User: The target is an EVE domain-containing protein. Where does this 64-residue minibinder sit on it?

Target: MAYWLFKSEPNKFSWEMLVAKGAAGEEWDGVRNYLARNNMREMKVGDRGFFYHSNIGKEIVGIAEVCAEAHHDSTTEDPRWDCVDIRAVKPFVRPVTLAEVKADPRLTQMSLVTSMRLSVQPVTAEEWRILCALGGVEP

Starting binder: PPPSAPDDDDEAGDPFDELQRRFESLVERMGGEEAREIQERVAATTDNEEVFKLMLAFIQQLLA

Co-folded model of the target and the binder:
Amino acid sequence: MAYWLFKSEPNKFSWEMLVAKGAAGEEWDGVRNYLARNNMREMKVGDRGFFYHSNIGKEIVGIAEVCAEAHHDSTTEDPRWDCVDIRAVKPFVRPVTLAEVKADPRLTQMSLVTSMRLSVQPVTAEEWRILCALGGVEP
Amino acid sequence: PPPSAPDDDDEAGDPFDELQRRFESLVERMGGEEAREIQERVAATTDNEEVFKLMLAFIQQLLA
């Protein structure tokens, strides 16, 4: 099982909106960064990811699960771009802010800190464990 | 489908994001078969380090 992080602006697509999509989940479309696209191409169904509210929120709010592997992004005819589908699994008991991540010496190398504009990122198993504990959820 | 998978955050830029923007701009302005071929090669590359190298090499070739 691999671990990921998905960034979303909450005023455009929030955690609550993902929850409302239910088990069917949502296409994670609109990604136009080659690194983020390649990250999505590595995902397997059942992989898990943090849902991060960017811009206004700046916090990890929940755990999502990959429910469809990479396929063509239906918002464009350009064959370069793919999306995955994700669905909500469970919210964090307490959101973990970007400031808290930056302040934690165990997390300073996390892609969330070092690659601020990368919207789909890998998370190491150690980072996953630490952040789940901070968020009050089982890893 | 959400537009909510944006690459934008309120923090200052990621070097790769700037490199990609420059690469795509140059491909668009240059046009032609060579530009199309390198764009297709970059798009087909699954190794993120190689993606970086290919884009940088193309930009350097045009500016040299």

Advisor: The site includes a target helix bearing Y34, L35, R37, N38 and R41, with nearby loops supplying R32, N33, R80 and R117. The binder's three helices gather around target Y34, while its N-terminal tail, rich in prolines and acidic residues, lies across the adjoining surface. All structures and binding outcomes here are computed, not measured.

User: What is the predicted effect of the binder substitution P3A?

Advisor: Neutral. In the tail, P3 rests against target K12, whereas alanine only grazes target K7. The proline's contact seems dispensable, and the starting binder remains the running best.

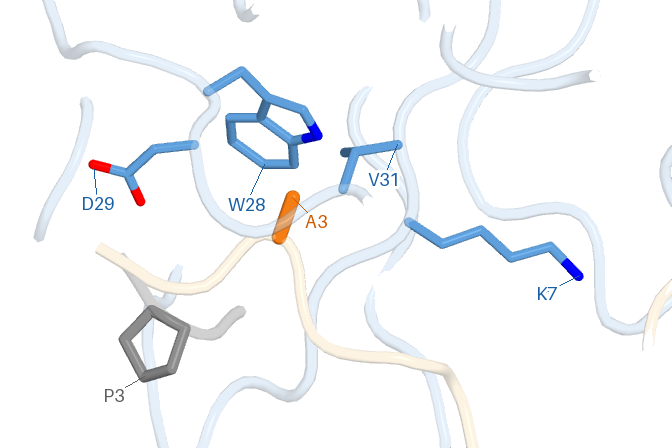
P3A with the old binder laid onto the new pose, showing the old side chain in gray, the new in orange, and target K7, W28, D29 and V31 in blue. Throughout, dashed lines are the polar contacts of just the one model drawn; only those that persist from model to model count as bonds in the text.

User: Tell me whether V42L binds better or worse than the running best.

Advisor: Better, by prediction. Both side chains pack against target Y34 from helix 2, but L42 adds a backbone hydrogen bond to target R37. Binder A43 and T45 lose backbone bonds to target R37 and N38, while the tail gains contacts with target R117 and Y52. The longer leucine may settle the helix more favorably against Y34. V42L is carried forward.

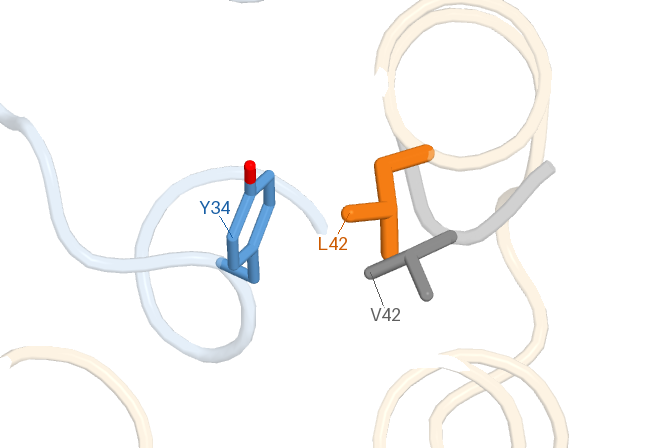
V42L beside target Y34.

User: With L42 in place, should I expect P3A to boost binding?

Advisor: No, expect little change. Alanine again trades packing on target K12 for a brush with K7. Binder D7 and D9 also lose their contacts with target Y52 and K58, at no apparent cost. P3 stays.

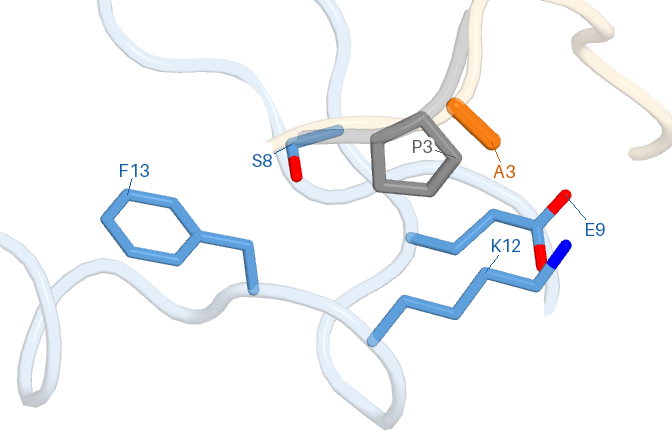
P3A near target S8, E9, K12 and F13.

User: Could E24Q raise affinity?

Advisor: No, it is predicted to reduce it. On helix 1, E24 hydrogen-bonds to target Y34 and forms a salt bridge with target R80. Glutamine offers just a hydrogen bond to R80, and binder Q39 gains one too. Neutral partners apparently cannot replace a negative charge beside this arginine, so E24 stays.

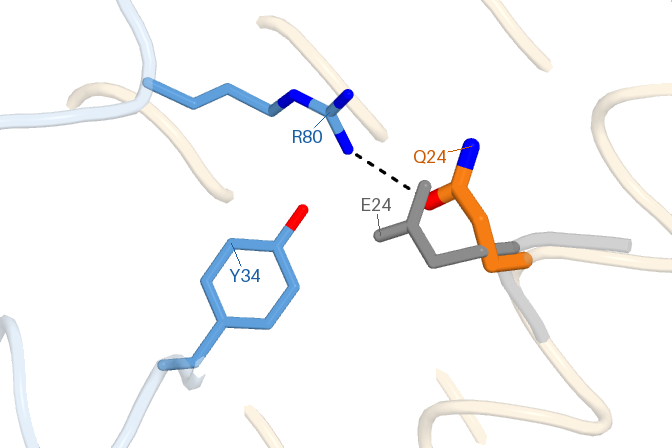
E24Q with target Y34 and R80.

User: Does D47A impair binding?

Advisor: No, modelled binding is left intact. Either residue in this loop before helix 3 hardly reaches target N38, so there seems little to lose or gain. The running best is unchanged.

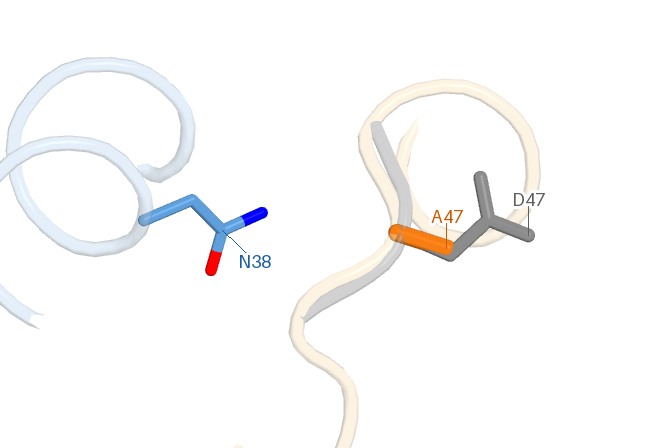
D47A near target N38.

User: What is the effect of Q20H?

Advisor: Strongly negative, in the prediction. From helix 1, Q20 hydrogen-bonds to the backbone of target R32 and Y34 and packs against N33 and Y34. Histidine merely skims N33, and binder F16 loses its packing there. The rigid ring probably cannot put its polar atoms where the flexible glutamine puts its amide. Q20 is retained.

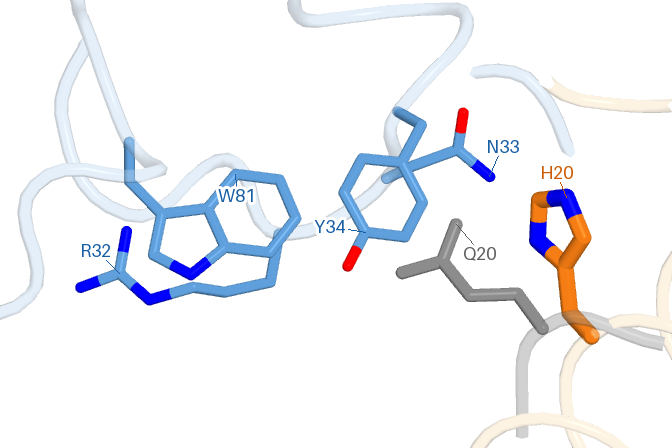
Q20H among target R32, N33, Y34 and W81.

User: Does D7G leave binding better or worse?

Advisor: Neither; predicted binding is about equal. In the tail, D7 forms a salt bridge with target K7, hydrogen-bonds to Y52 and lies against Y52 and S54. Glycine only brushes target N55 and R117, and binder P6 comes off R117. The aspartate's contacts may add little because an exposed polar group is already well served by water. D7 stays.

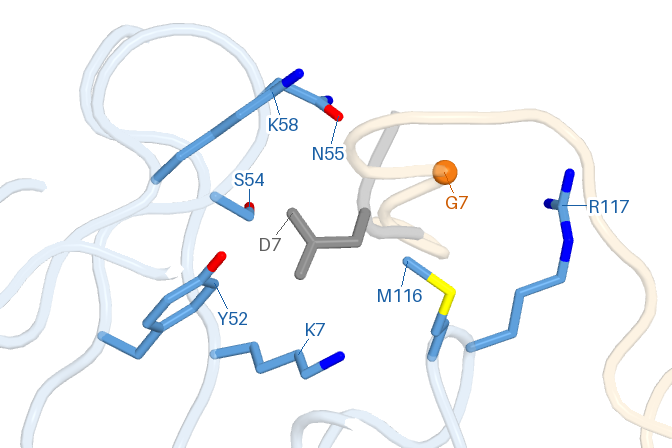
D7G with target K7, Y52, S54, N55, K58, M116 and R117.

User: Should I expect a boost from D14T?

Advisor: No, expect much the same binding. Just before helix 1, D14 leans on target R117, while threonine makes only glancing contact with target T114 and S115. Binder D9 loses its salt bridge to target K58, and binder F16 its packing on target N33. None of these appears essential, and the variant is not kept.

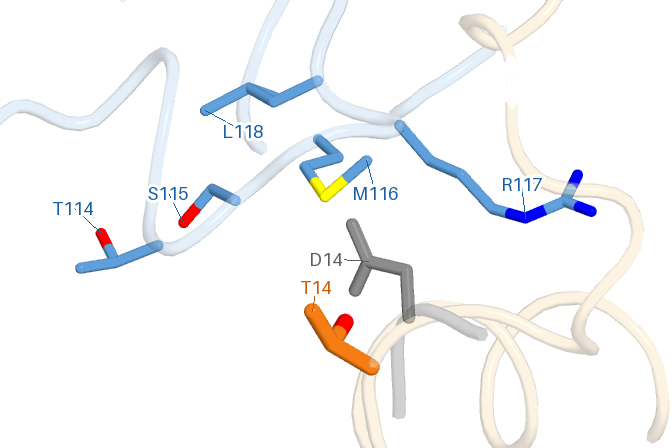
D14T beside target T114, S115, M116, R117 and L118.

User: Could P6E strengthen binding?

Advisor: No, computed binding stays level. Tail residue P6 packs against target R117, and glutamate lies against target S119 instead. It forms no salt bridge despite the arginines nearby, which may be why the added charge earns nothing. P6 stays.

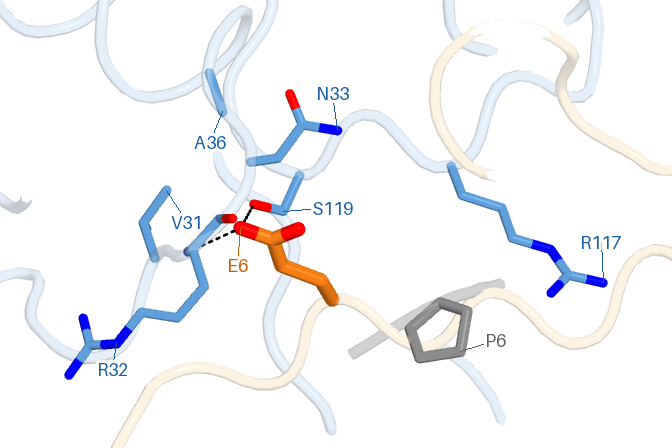
P6E with target V31, R32, N33, A36, R117 and S119.

User: Does E24D weaken binding?

Advisor: No, it is predicted to hold. The shorter aspartate scarcely reaches target Y34 and R80, giving up the hydrogen bond and salt bridge, while binder D14 gains a bond to the backbone of target R117. Since glutamine here fares worse, negative charge near R80 may matter more than exact contact geometry. The running best keeps E24.

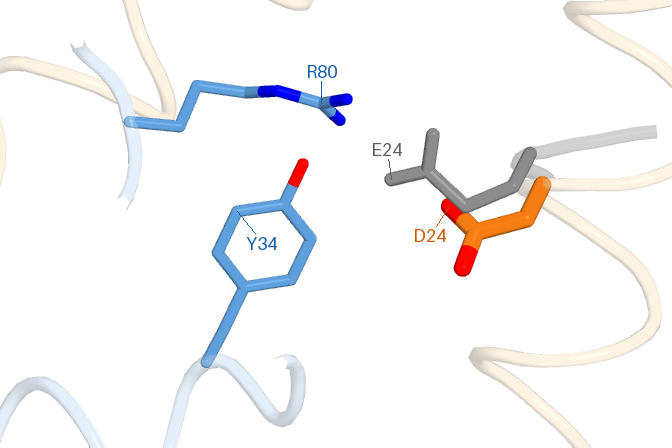
E24D with target Y34 and R80.

User: Briefly, what does V51L do to binding?

Advisor: The predicted effect is strongly negative. On helix 3, leucine packs against target Y34 just as valine does. Binder T45 loses a backbone bond to target R41, binder A43 gains one to target R37, and the tail loses packing on target R117 and Y52. These shifts do not clearly explain so large a drop, but the space beside Y34 may be too tight for leucine. V51 stays.

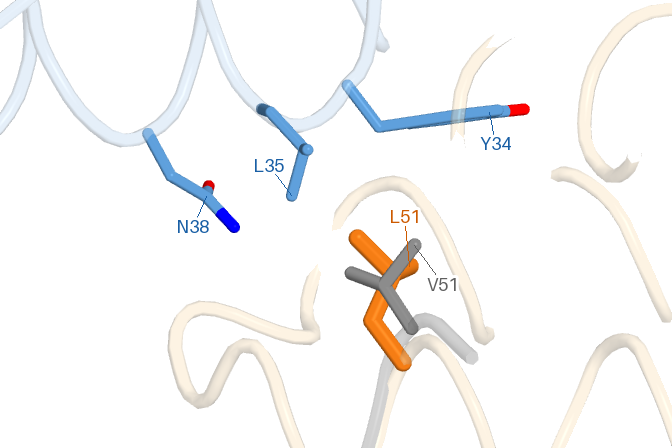
V51L beside target Y34, L35 and N38.

User: Is A43E better or worse than the running best?

Advisor: Far worse, as modelled. On helix 2, A43 makes a backbone hydrogen bond to target R41 and packs against target R80. Glutamate keeps both and also meets target P79, so lost contacts are not the explanation. Perhaps a large, charged group is costly to fit so close to that loop. A43 is retained.

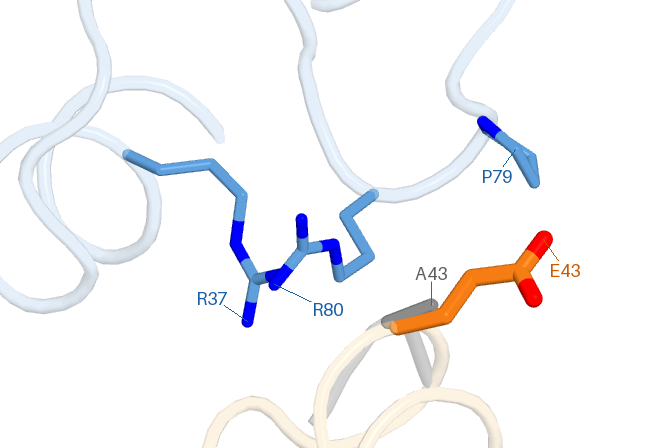
A43E with target R37, P79 and R80.

User: Should I expect Q20K to improve binding?

Advisor: No, expect a steep decline. The variant cannot be placed reliably on the target, so its contacts are unknown. Lysine lacks the amide that bonds to the backbone of target R32 and Y34, and it brings positive charge to an arginine-rich site. Either could contribute, and Q20 stays.

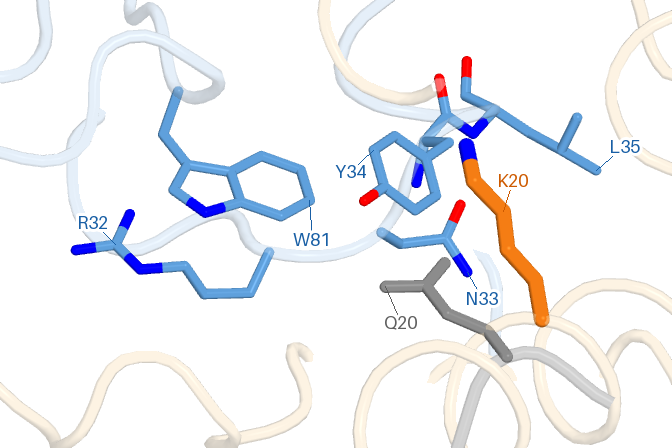
Q20K laid onto the earlier design's pose, with target R32, N33, Y34, L35 and W81.

User: Could D7W increase affinity?

Advisor: No, predicted affinity stays level. Tryptophan leaves the aspartate's partners, target K7, Y52 and S54, to lie against target R117, and binder P6 moves from R117 to target K7, S54 and S119. Binder D9 loses its salt bridge to target K58, and binder E24 its hydrogen bond to target Y34. The tail seems to have several comparable arrangements. D7 stays.

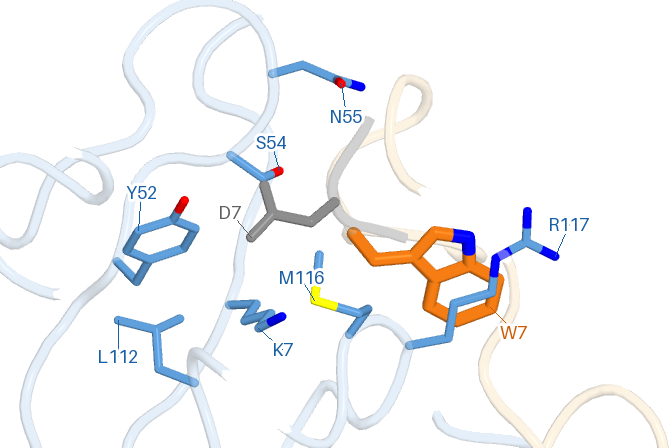
D7W with target K7, Y52, S54, N55, L112, M116 and R117.

User: Does Q39E impair binding?

Advisor: No, computed binding is about the same. On helix 2, Q39 packs against target R80, and glutamate turns that into a salt bridge. However, binder E24 loses its own bridge to R80 and its bond to target Y34. The arginine appears simply to exchange acidic partners, and the substitution is not kept.

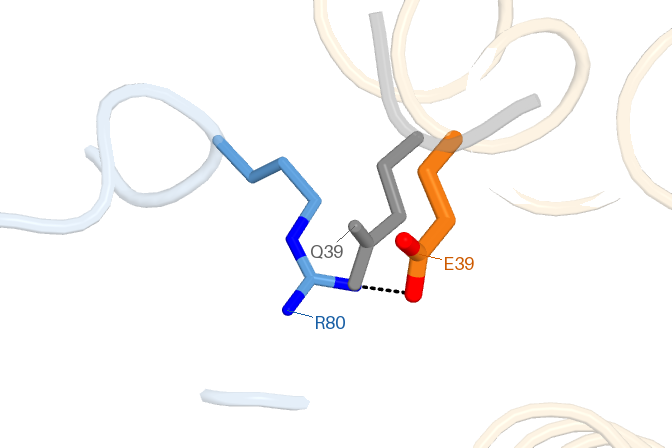
Q39E beside target R80.

User: What is the effect of V51Y?

Advisor: Sharply negative, by prediction. Valine contacts target Y34, and tyrosine reaches L35 as well, but the whole binder shifts. New contacts appear, including a salt bridge from binder E11 to target K102, while the tail lets go of target Y52 and K58. Together with V51L, this suggests there is little room for extra bulk. V51 stays.

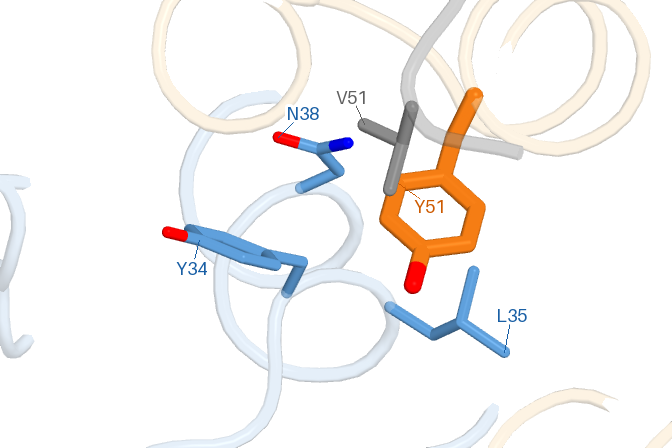
V51Y beside target Y34, L35 and N38.

User: Tell me whether T46N leaves binding better or worse.

Advisor: Better, in the prediction. In the loop between helices 2 and 3, T46 rests against target R41, whereas asparagine hydrogen-bonds to it. An amide oxygen is a good acceptor for arginine's guanidinium group, which plausibly explains the gain. T46N joins V42L in the running best.

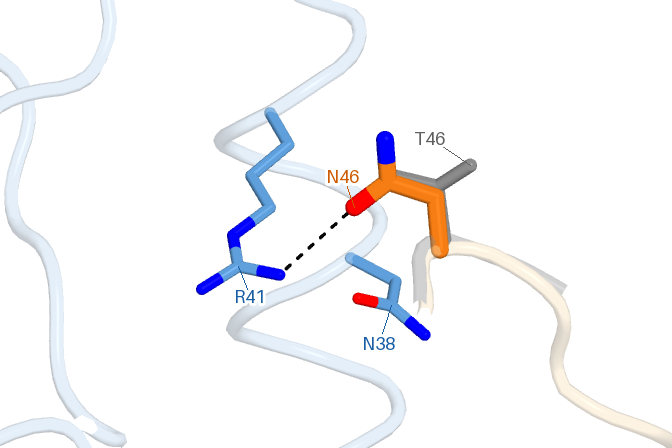
T46N with target N38 and R41.

User: Should I expect A5D to boost binding?

Advisor: No, expect no real change. Tail residue A5 touches target E9, while aspartate finds no lasting partner, possibly because like charges repel. Binder P1 and D7 also lose packing on target E26 and Y52, with no evident penalty. A5 stays.

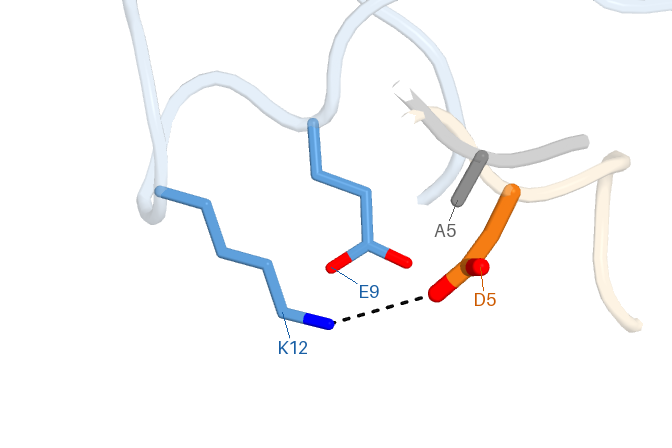
A5D near target E9 and K12.

User: Could S4D tighten binding?

Advisor: No, modelled binding stays level. In the tail, S4 packs against target S119. Aspartate hydrogen-bonds to S119 and the backbone of target R32, and touches target V31. The cost of stripping water from the carboxylate may cancel those gains, and S4 stays.

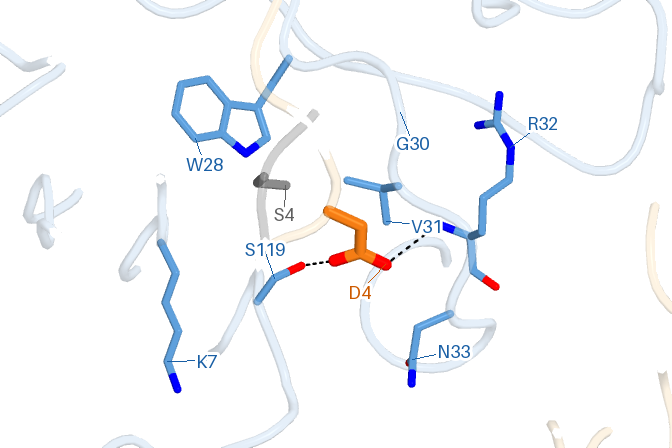
S4D among target K7, W28, G30, V31, R32, N33 and S119.

User: Which design is best overall?

Advisor: The one carrying V42L and T46N. It is predicted to bind far better than the start, with a confidently modelled interface.

Final binder: PPPSAPDDDDEAGDPFDELQRRFESLVERMGGEEAREIQERLAATNDNEEVFKLMLAFIQQLLA

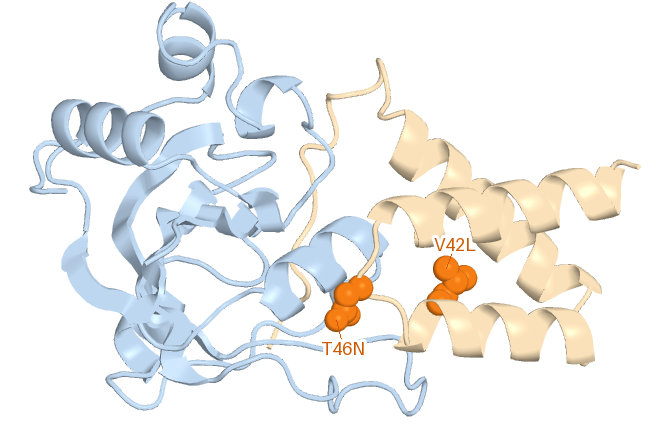
The final complex, with the target in pale blue, the binder in pale orange, and the substituted side chains L42 and N46 as orange spheres.

User: What does this target want from a binder?

Advisor: The predictions favor a closely fitted hydrophobic surface around target Y34, formed by binder F16, L42, V51 and M55. Size preferences are local: leucine beats valine at 42, while valine far outperforms leucine or tyrosine at 51. Binder Q20 appears central, with its amide bonded to the target backbone. Binder F16 and M55 are untested, as are D17 and N48, which meet target R117 and N38.

Around that core, the predictions favor an acidic residue at binder position 24 near target R80, asparagine at 46 to hydrogen-bond with target R41, and a small alanine at 43. They argue against histidine or lysine at 20, glutamine at 24, glutamate at 43 and added bulk at 51. Extra acidic residues bring no predicted gain despite the site's arginines, and the tail substitutions tried rearrange contacts while leaving expected binding about the same.